Student: A tryptophan sits in a loop at the binding site of this target, a DUF2493 domain-containing protein from Elizabethkingia.

The target sequence is: MRIIVAGSREFNDYEFLKSKLDEIVADENNVEIVCGMSKGADLLGKQYGEERNFCVHEYPAEWNNIEDKHPGEIKSNKNGRYWIRAGIVRNETMAQNADMLVAFRVNKSSGTSNLIELAKKYKLKTIVIDI

The starting design, a 90-residue minibinder, is: NEVEDDYGDGKVLKRFARKVDLNERYYAEVAVYIYEEDDNIVVLGLIYLYDKETNKELGLIYFGEEKFKTLEEAIKRAKELLKELVKKVQ

Co-folded model of the target and the binder:
């Protein structure tokens, strides 16, 4: 069972995340964590997997993969040029290589995030925890 | 319609997106990004055309940028722009 653990950058409640994930994985065998490597819920999900000796699959966004992209998608900051879609492409790769999404979403009033929409597209079992 | 957290190293601050059904063959994705560039916060509107049968991206059919000094201004504009682009593509 490969589980994407994701959510907001400002989410920092590890004990809450741990409690929810313990309930979700209670009856699951061979749990593996899929991690997007962003601050917040992503890295707390990685920590959860490491503490339980689960395999953690890391998917950092390839921000510097700028060749053969539409020029309007290439942006610049003080660290150089980057591909603005790298995050959503990384999210799609995770959704294609996972069975489940557990998302810790801070903004209850918003619609569906990119990763939640991708989970629906690829028919992942999806649990969204609104905070 | 959506607030999306940055999934990387802080390059994209926010993203709003909406799927818009066009006809039997095509749908569009309207996406509005908020990101930092130098001393500005940029709102970038993009519209992608997709094939309904294959879900393949066919191309970028709109591109537009606006600059702001604060994230609050950019968020307000991004939500407005999303609605405008959804209406225009329909």
């Amino acid at each position: 069972m490969r589980i994407i653990v994701a959510g907001s950058r400002e989410f920092n409640d590890y004990e809450f995340l741990k409690s929810k994930l313990d309930e979700i994985v209670a009856d699951e065998n061979n749990v593996e964590i899929v991690c997007g490597m962003s601050k917040g819920a992503d890295l707390l999900g990685k920590q959860y997997g490491e503490e339980r000796n689960f395999c953690v699959h890391e998917y950092p966004a390839e921000w510097n993969n700028i060749e053969d992209k539409h020029p309007g998608e290439i942006k610049s900051n003080k660290n150089g040029r980057y591909w603005i879609r790298a995050g959503i492409v990384r999210n799609e790769t995770m959704a294609q290589n996972a069975d489940m999404l557990v998302a810790f979403r801070v903004n209850k009033s918003s619609g569906t995030s990119n990763l939640i929409e991708l989970a629906k597209k690829y028919k992942l079992k999806t649990i969204v925890i609104d905070i | 319609n959506e607030v999306e957290d940055d999934y990387g190293d802080g390059k994209v601050l926010k993203r709003f997106a909406r799927k818009v059904d066009l006809n039997e063959r095509y749908y569009a994705e309207v996406a509005v990004y908020i990101y930092e560039e130098d001393d500005n916060i940029v709102v970038l509107g993009l519209i992608y055309l997709y094939d309904k049968e294959t879900n393949k991206e066919l191309g970028l059919i709109y591109f537009g940028e606006e600059k702001f000094k604060t994230l609050e201004e950019a968020i307000k504009r991004a939500k407005e722009l999303l609605k405008e682009l959804v209406k225009k593509v329909q």

How do they meet?

Tutor: That tryptophan, W63, lies against binder loop residues D9, K11 and V12, while the binder's strands cover the target's K75, I84, R85 and I88. All structures and binding outcomes here are computed, with no experiment behind them. Each mutant is made from, and compared with, the best design so far, which we call the reference.

Student: How does binding shift, if at all, with D to H at binder position 5 and D to M at position 9?

Tutor: It is predicted to shift far downward. D5, on the first strand, has no steady partner, but D9 rests against the target's W63 and hydrogen-bonds to it. The mutant cannot be placed reliably, so its contacts are unknown and neither change can be singled out.

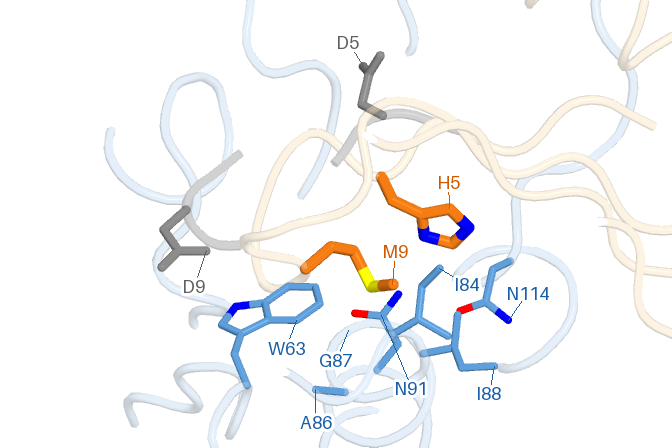
D to H at position 5 and D to M at position 9 are overlaid on the reference pose, with old side chains gray, new ones orange and target residues, including W63 and N114, blue. Throughout, dashed lines are the polar contacts of just the one model drawn; the description keeps to bonds found in a majority of the models.

Student: Is the mutant with L to Y at position 60 a poorer binder than the reference?

Tutor: Yes, a poorer one in the prediction. On the fifth strand, L60 leans on the target's H70. Tyrosine keeps that contact and adds a hydrogen bond, but other contacts rearrange, and binder L44 loses its packing against target I84. The larger ring may disturb the surrounding fit.

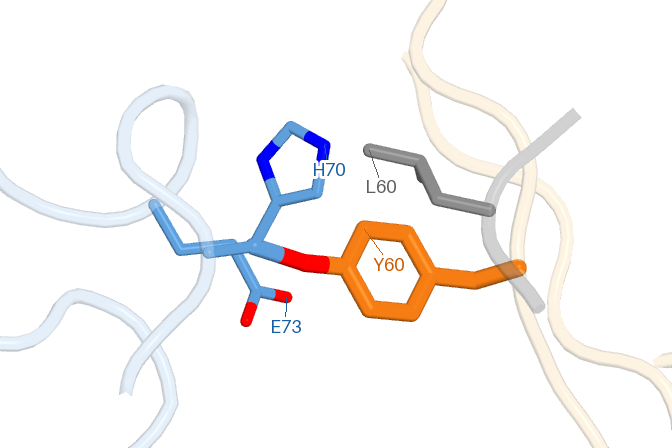
L to Y at position 60 is shown with target H70 and E73.

Student: What consequence do N to A at position 1 and G to Q at position 10 have?

Tutor: Essentially none; predicted binding is about the same. Both are loop positions, and neither holds the target steadily before or after, which may explain the tolerance. The pose moves and binder D9 loses its hydrogen bond to target W63 without evident cost. The reference stays.

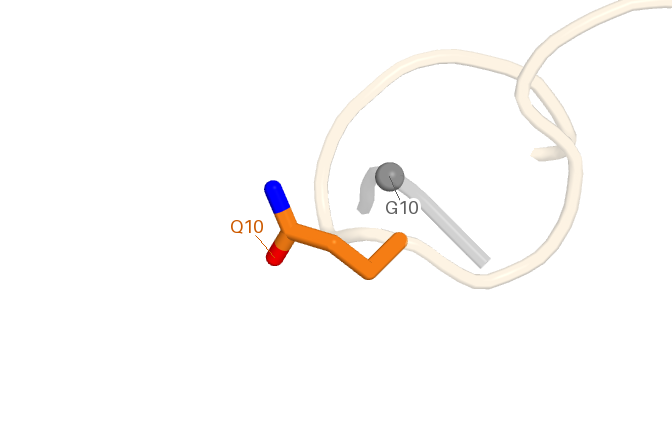
G to Q at position 10 is shown with the old binder laid onto the new pose and no target residue close enough to draw.

Student: Is binding lost with E to H at position 37 and N to D at position 55?

Tutor: Yes, predicted binding declines. On the third strand, H37 turns a glancing contact with target S76 into a hydrogen bond to its backbone. In a loop, D55 forms a salt bridge with target K121, where asparagine only packs. Both look favorable, so the contacts don't explain the decline.

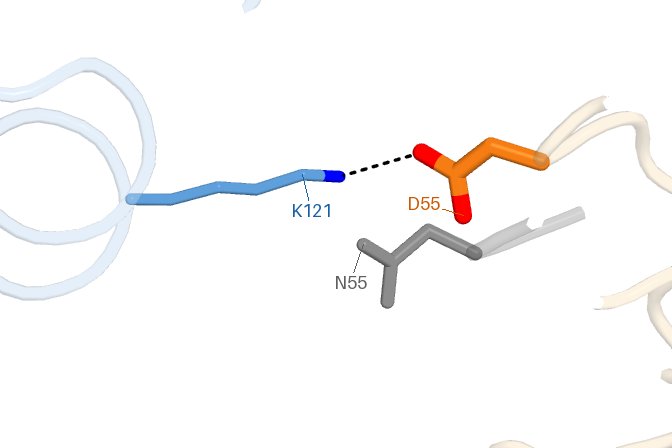
N to D at position 55 is shown beside target K121.

Student: Does E to P at position 57 shift binding?

Tutor: It shifts downward in the model. The binder's loop residue E57 pairs with the target's R85, and with proline no dependable pose emerges. Proline removes the negative charge and restricts the backbone, either of which could be responsible.

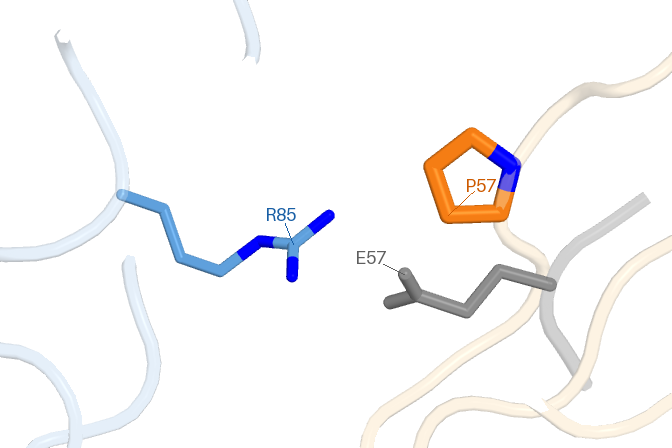
E to P at position 57 is shown beside target R85.

Student: With E to N at position 4 and Y to W at position 48, is the binder poorer?

Tutor: Yes, it is predicted to be far poorer. E4 only grazes target S113, while Y48, on the fourth strand, hydrogen-bonds to target E73 and lies against R85. The mutant's placement is uncertain, and this pair cannot tell us what either change does separately.

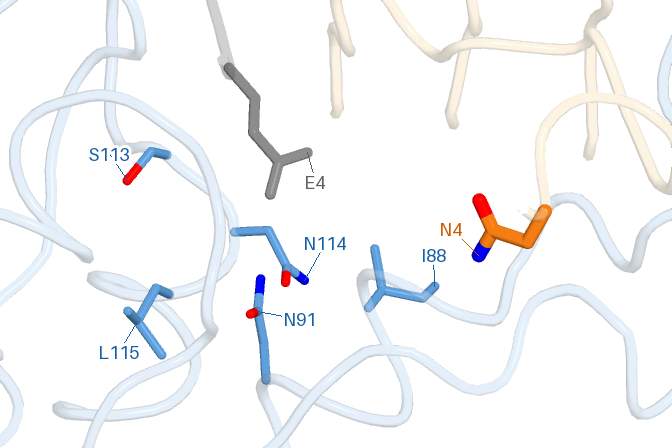
E to N at position 4 is overlaid on the reference pose near target S113 and N114.

Student: What follows from E to Y at position 4 and R to T at position 15?

Tutor: Modelled binding becomes weaker. Y4 finds no steady partner. On the second strand, R15 lies against target I88, which the shorter threonine hardly reaches. Arginine's long hydrocarbon stem may be useful cover for that isoleucine, though the two changes are not separated.

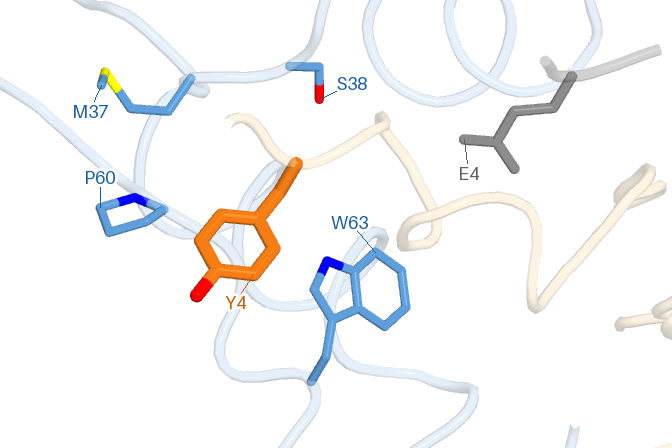
E to Y at position 4 is shown near target M37, S38 and W63, with the old binder laid onto the new pose.

Student: Is binding lost with Y to E at position 35?

Tutor: Yes, it is expected to decline. Y35, on the third strand, hydrogen-bonds to target K75 and packs against both K75 and I84. Glutamate still touches K75 and bonds to target Y82, but gives up I84. This partly nonpolar patch seems to suit a ring better than an added charge.

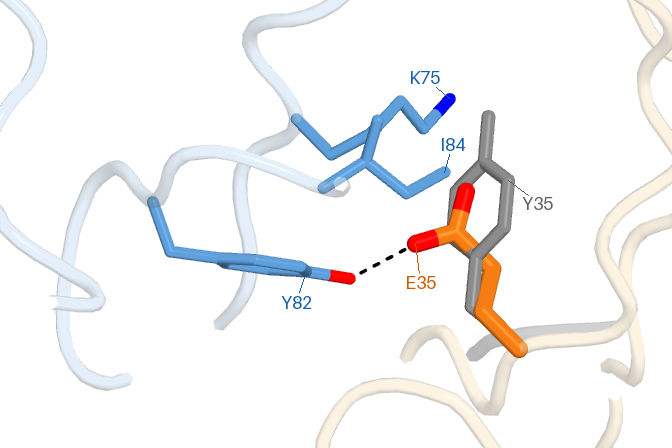
Y to E at position 35 is shown with target K75, Y82 and I84.

Student: How does binding shift, if at all, with D to M at position 9 alone?

Tutor: The predicted shift is downward. Methionine merely brushes target W63, N77 and Y82, the pose moves, and binder K11 also comes off W63. A short, polar side chain probably seats this loop better. The drop is smaller than with H5 alongside, suggesting that histidine adds its own cost.

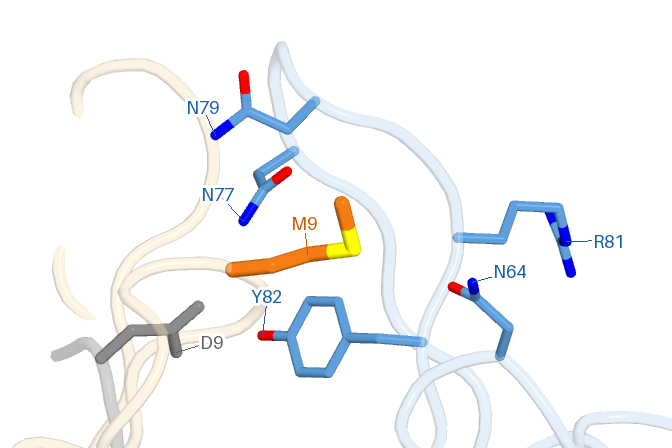
D to M at position 9 is shown near target N77 and Y82, with the old binder laid onto the new pose.

Student: Does D to R at position 6 make a poorer binder?

Tutor: Yes, poorer by prediction. D6, on the first strand, sits against the target's R9, and the mutant has no trustworthy placement. Putting one positive charge beside another is a plausible cause.

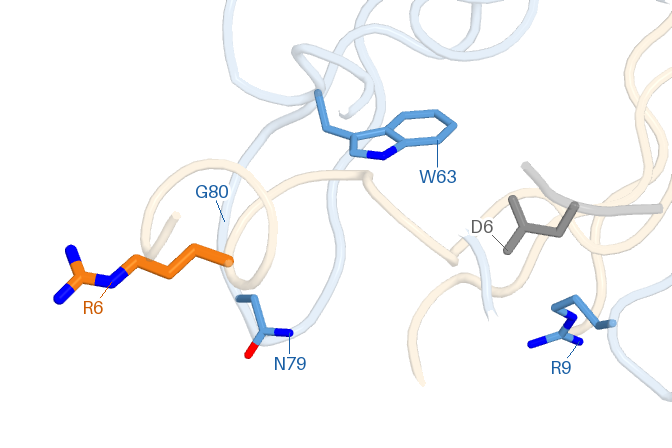
D to R at position 6 is overlaid on the reference pose near target R9 and W63.

Student: What do Y to V at position 33 and E to L at position 36 do to binding?

Tutor: It becomes far weaker in the model. Both lie on the third strand, where Y33 covers target I84 and E36 skims S76, N77 and Y82. No reliable pose remains. Valine may be too short to reach I84, but the leucine could matter too.

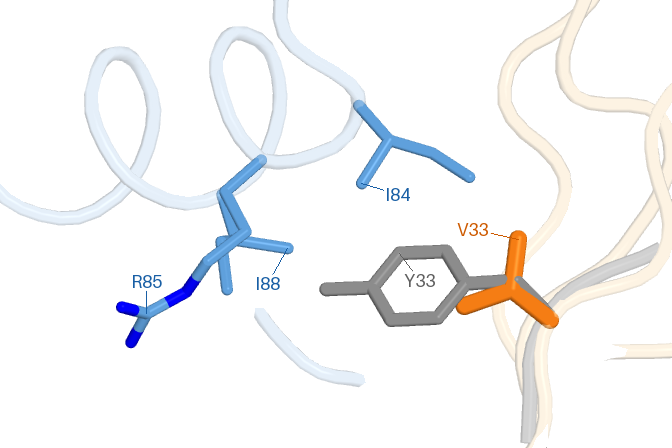
Y to V at position 33 is overlaid on the reference pose near target I84, R85 and I88.

Student: Is binding lost with Y to I at position 48 and E to W at position 65?

Tutor: Yes, predicted binding falls steeply, and the mutant cannot be positioned with confidence. Isoleucine's side chain cannot reproduce Y48's hydrogen bond to target E73, nor can tryptophan replace the salt bridge from loop residue E65 to target K75. Either loss could contribute.

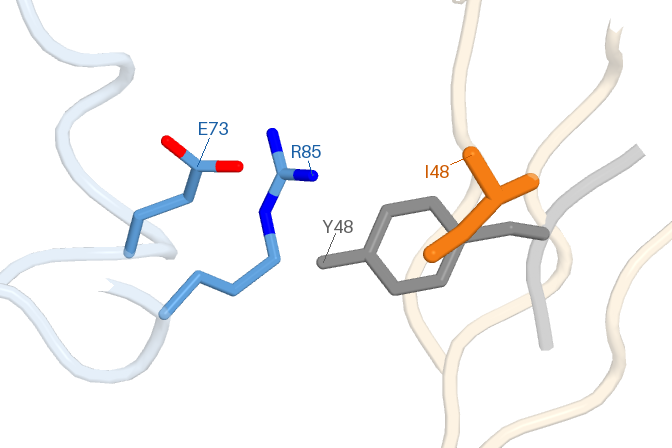
Y to I at position 48 is shown with target E73 and R85.

Student: Which way, if any, does binding shift with K to Y at position 11?

Tutor: It is predicted to shift upward. K11 lies against target W63 and Y82; tyrosine keeps both and reaches N77. A ring probably fits these aromatic neighbors better than a flexible, charged chain. The pose also moves, bringing binder E2 and V3 onto target T112, so the benefit may be partly indirect. This mutant becomes the reference.

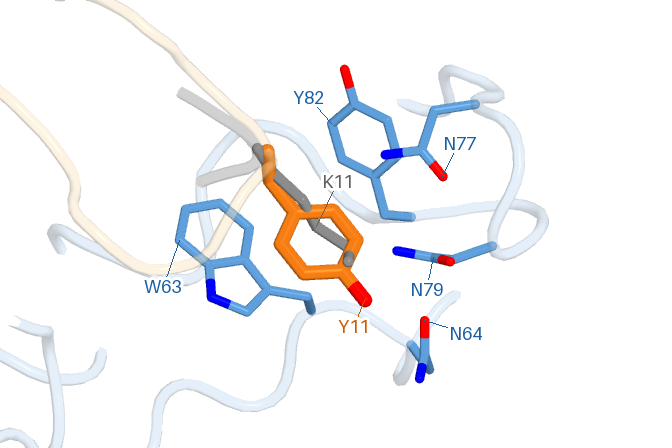
K to Y at position 11 is shown with target W63, N77 and Y82.

Student: Is the mutant with L to Y at position 44 and Y to W at position 48 poorer than this new reference?

Tutor: No, it is a better predicted binder. On the fourth strand, L44 only skims target G72, K75 and I84. Tyrosine packs against all three and hydrogen-bonds to K75 and the G72 backbone, apparently filling a gap. W48 keeps the bond to target E73 and the contact with R85, and its broader ring also rests on E73. Elsewhere, binder D9 gains a salt bridge with target R90. Credit belongs to the pair, and both join Y11 in the reference.

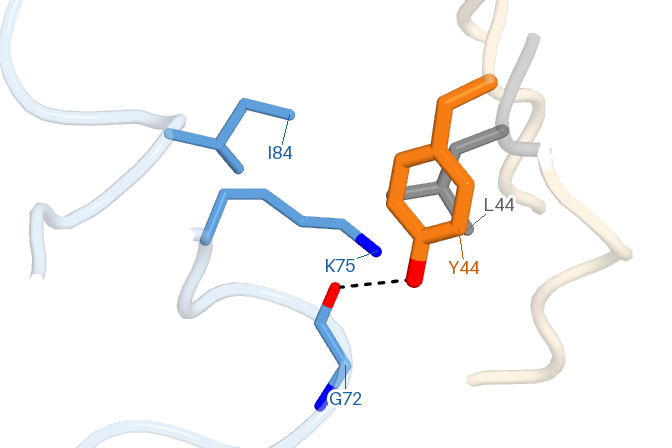
L to Y at position 44 is shown with target G72, K75 and I84.

Student: What consequence does E to D at position 4 have?

Tutor: Practically none; computed binding is about equal. E4 bonds backbone to backbone with target T112, whereas D4 hydrogen-bonds to S109. Binder Y44 also loses its bond to target K75. Either acid seems acceptable, and the reference keeps E4.

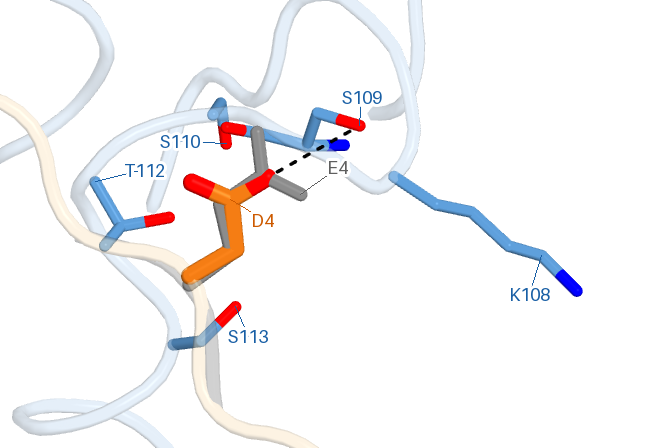
E to D at position 4 is shown with target S109 and T112.

Student: Is binding lost with E to W at position 65 alone?

Tutor: Yes, it is predicted to decline sharply. The salt bridge to target K75 disappears, and tryptophan finds no lasting contact. Binder D6, G8 and D9 also lose their links to target R9, K39 and R90, respectively. That charge pair may help hold the whole binder in position.

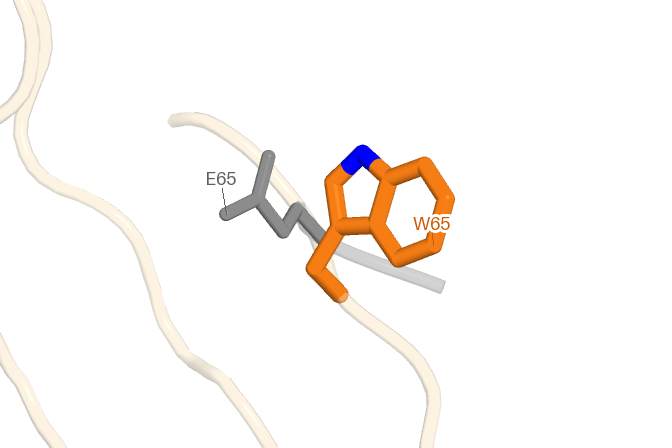
E to W at position 65 is shown with the old binder laid onto the new pose and no target residue within drawing range.

Student: How does binding shift, if at all, with R to F at position 15 and Y to F at position 62?

Tutor: Far downward, in the prediction. F15 still covers target I88 and adds N114, while F62, on the fifth strand, keeps target H70 and G72. These local contacts don't explain the drop. Binder D5, D6 and G8 lose hydrogen bonds to the target backbone, which may matter, though others form. Neither change can be blamed alone.

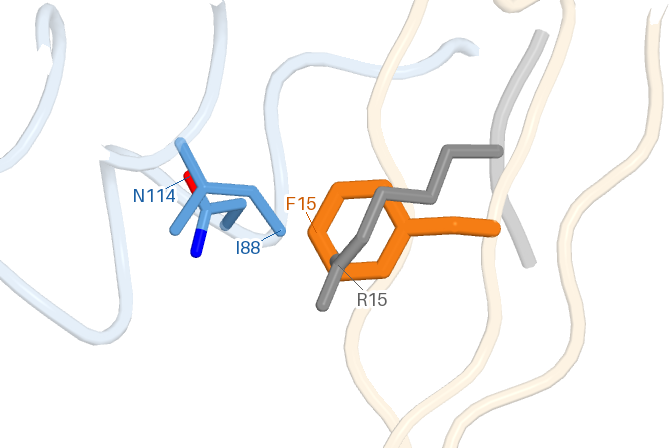
R to F at position 15 is shown with target I88 and N114.

Student: Which design is best overall?

Tutor: The one with K to Y at position 11, L to Y at position 44 and Y to W at position 48. It is predicted to bind far better than the start, with a confidently modelled interface.

Its sequence is: NEVEDDYGDGYVLKRFARKVDLNERYYAEVAVYIYEEDDNIVVYGLIWLYDKETNKELGLIYFGEEKFKTLEEAIKRAKELLKELVKKVQ

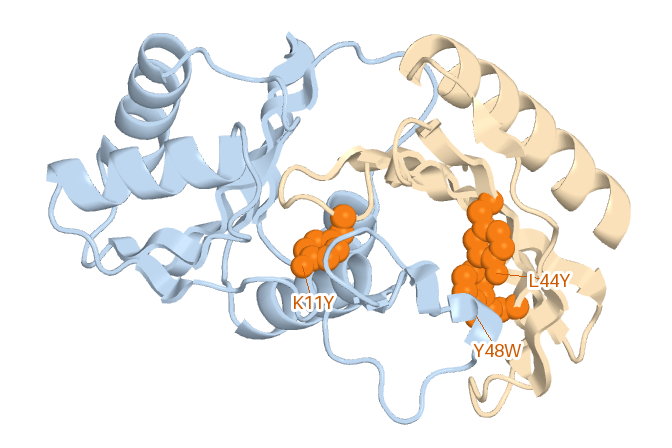
The whole final complex is shown with the target pale blue, the binder pale orange and side chains that differ from the start as orange spheres.

Student: So what does this target want from a binder?

Tutor: The predictions favor aromatic side chains supported by well-placed acids. Around target W63, they favor aspartate at binder position 9 and tyrosine at 11. Across target G72, K75 and I84, they favor tyrosines at 35, 44 and probably 33, with Y44 accompanied by W48 against target E73 and R85. Acids belong at binder positions 6, 57 and 65, facing target R9, R85 and K75. Leucine is preferred to tyrosine at 60, and keeping R15 is prudent, though it is only ever replaced alongside another change.

They disfavor removing or reversing those acidic charges, or trading the ring at 35 for glutamate. An extra hydrogen bond or salt bridge is not enough by itself, so judge each change by what happens across the whole interface.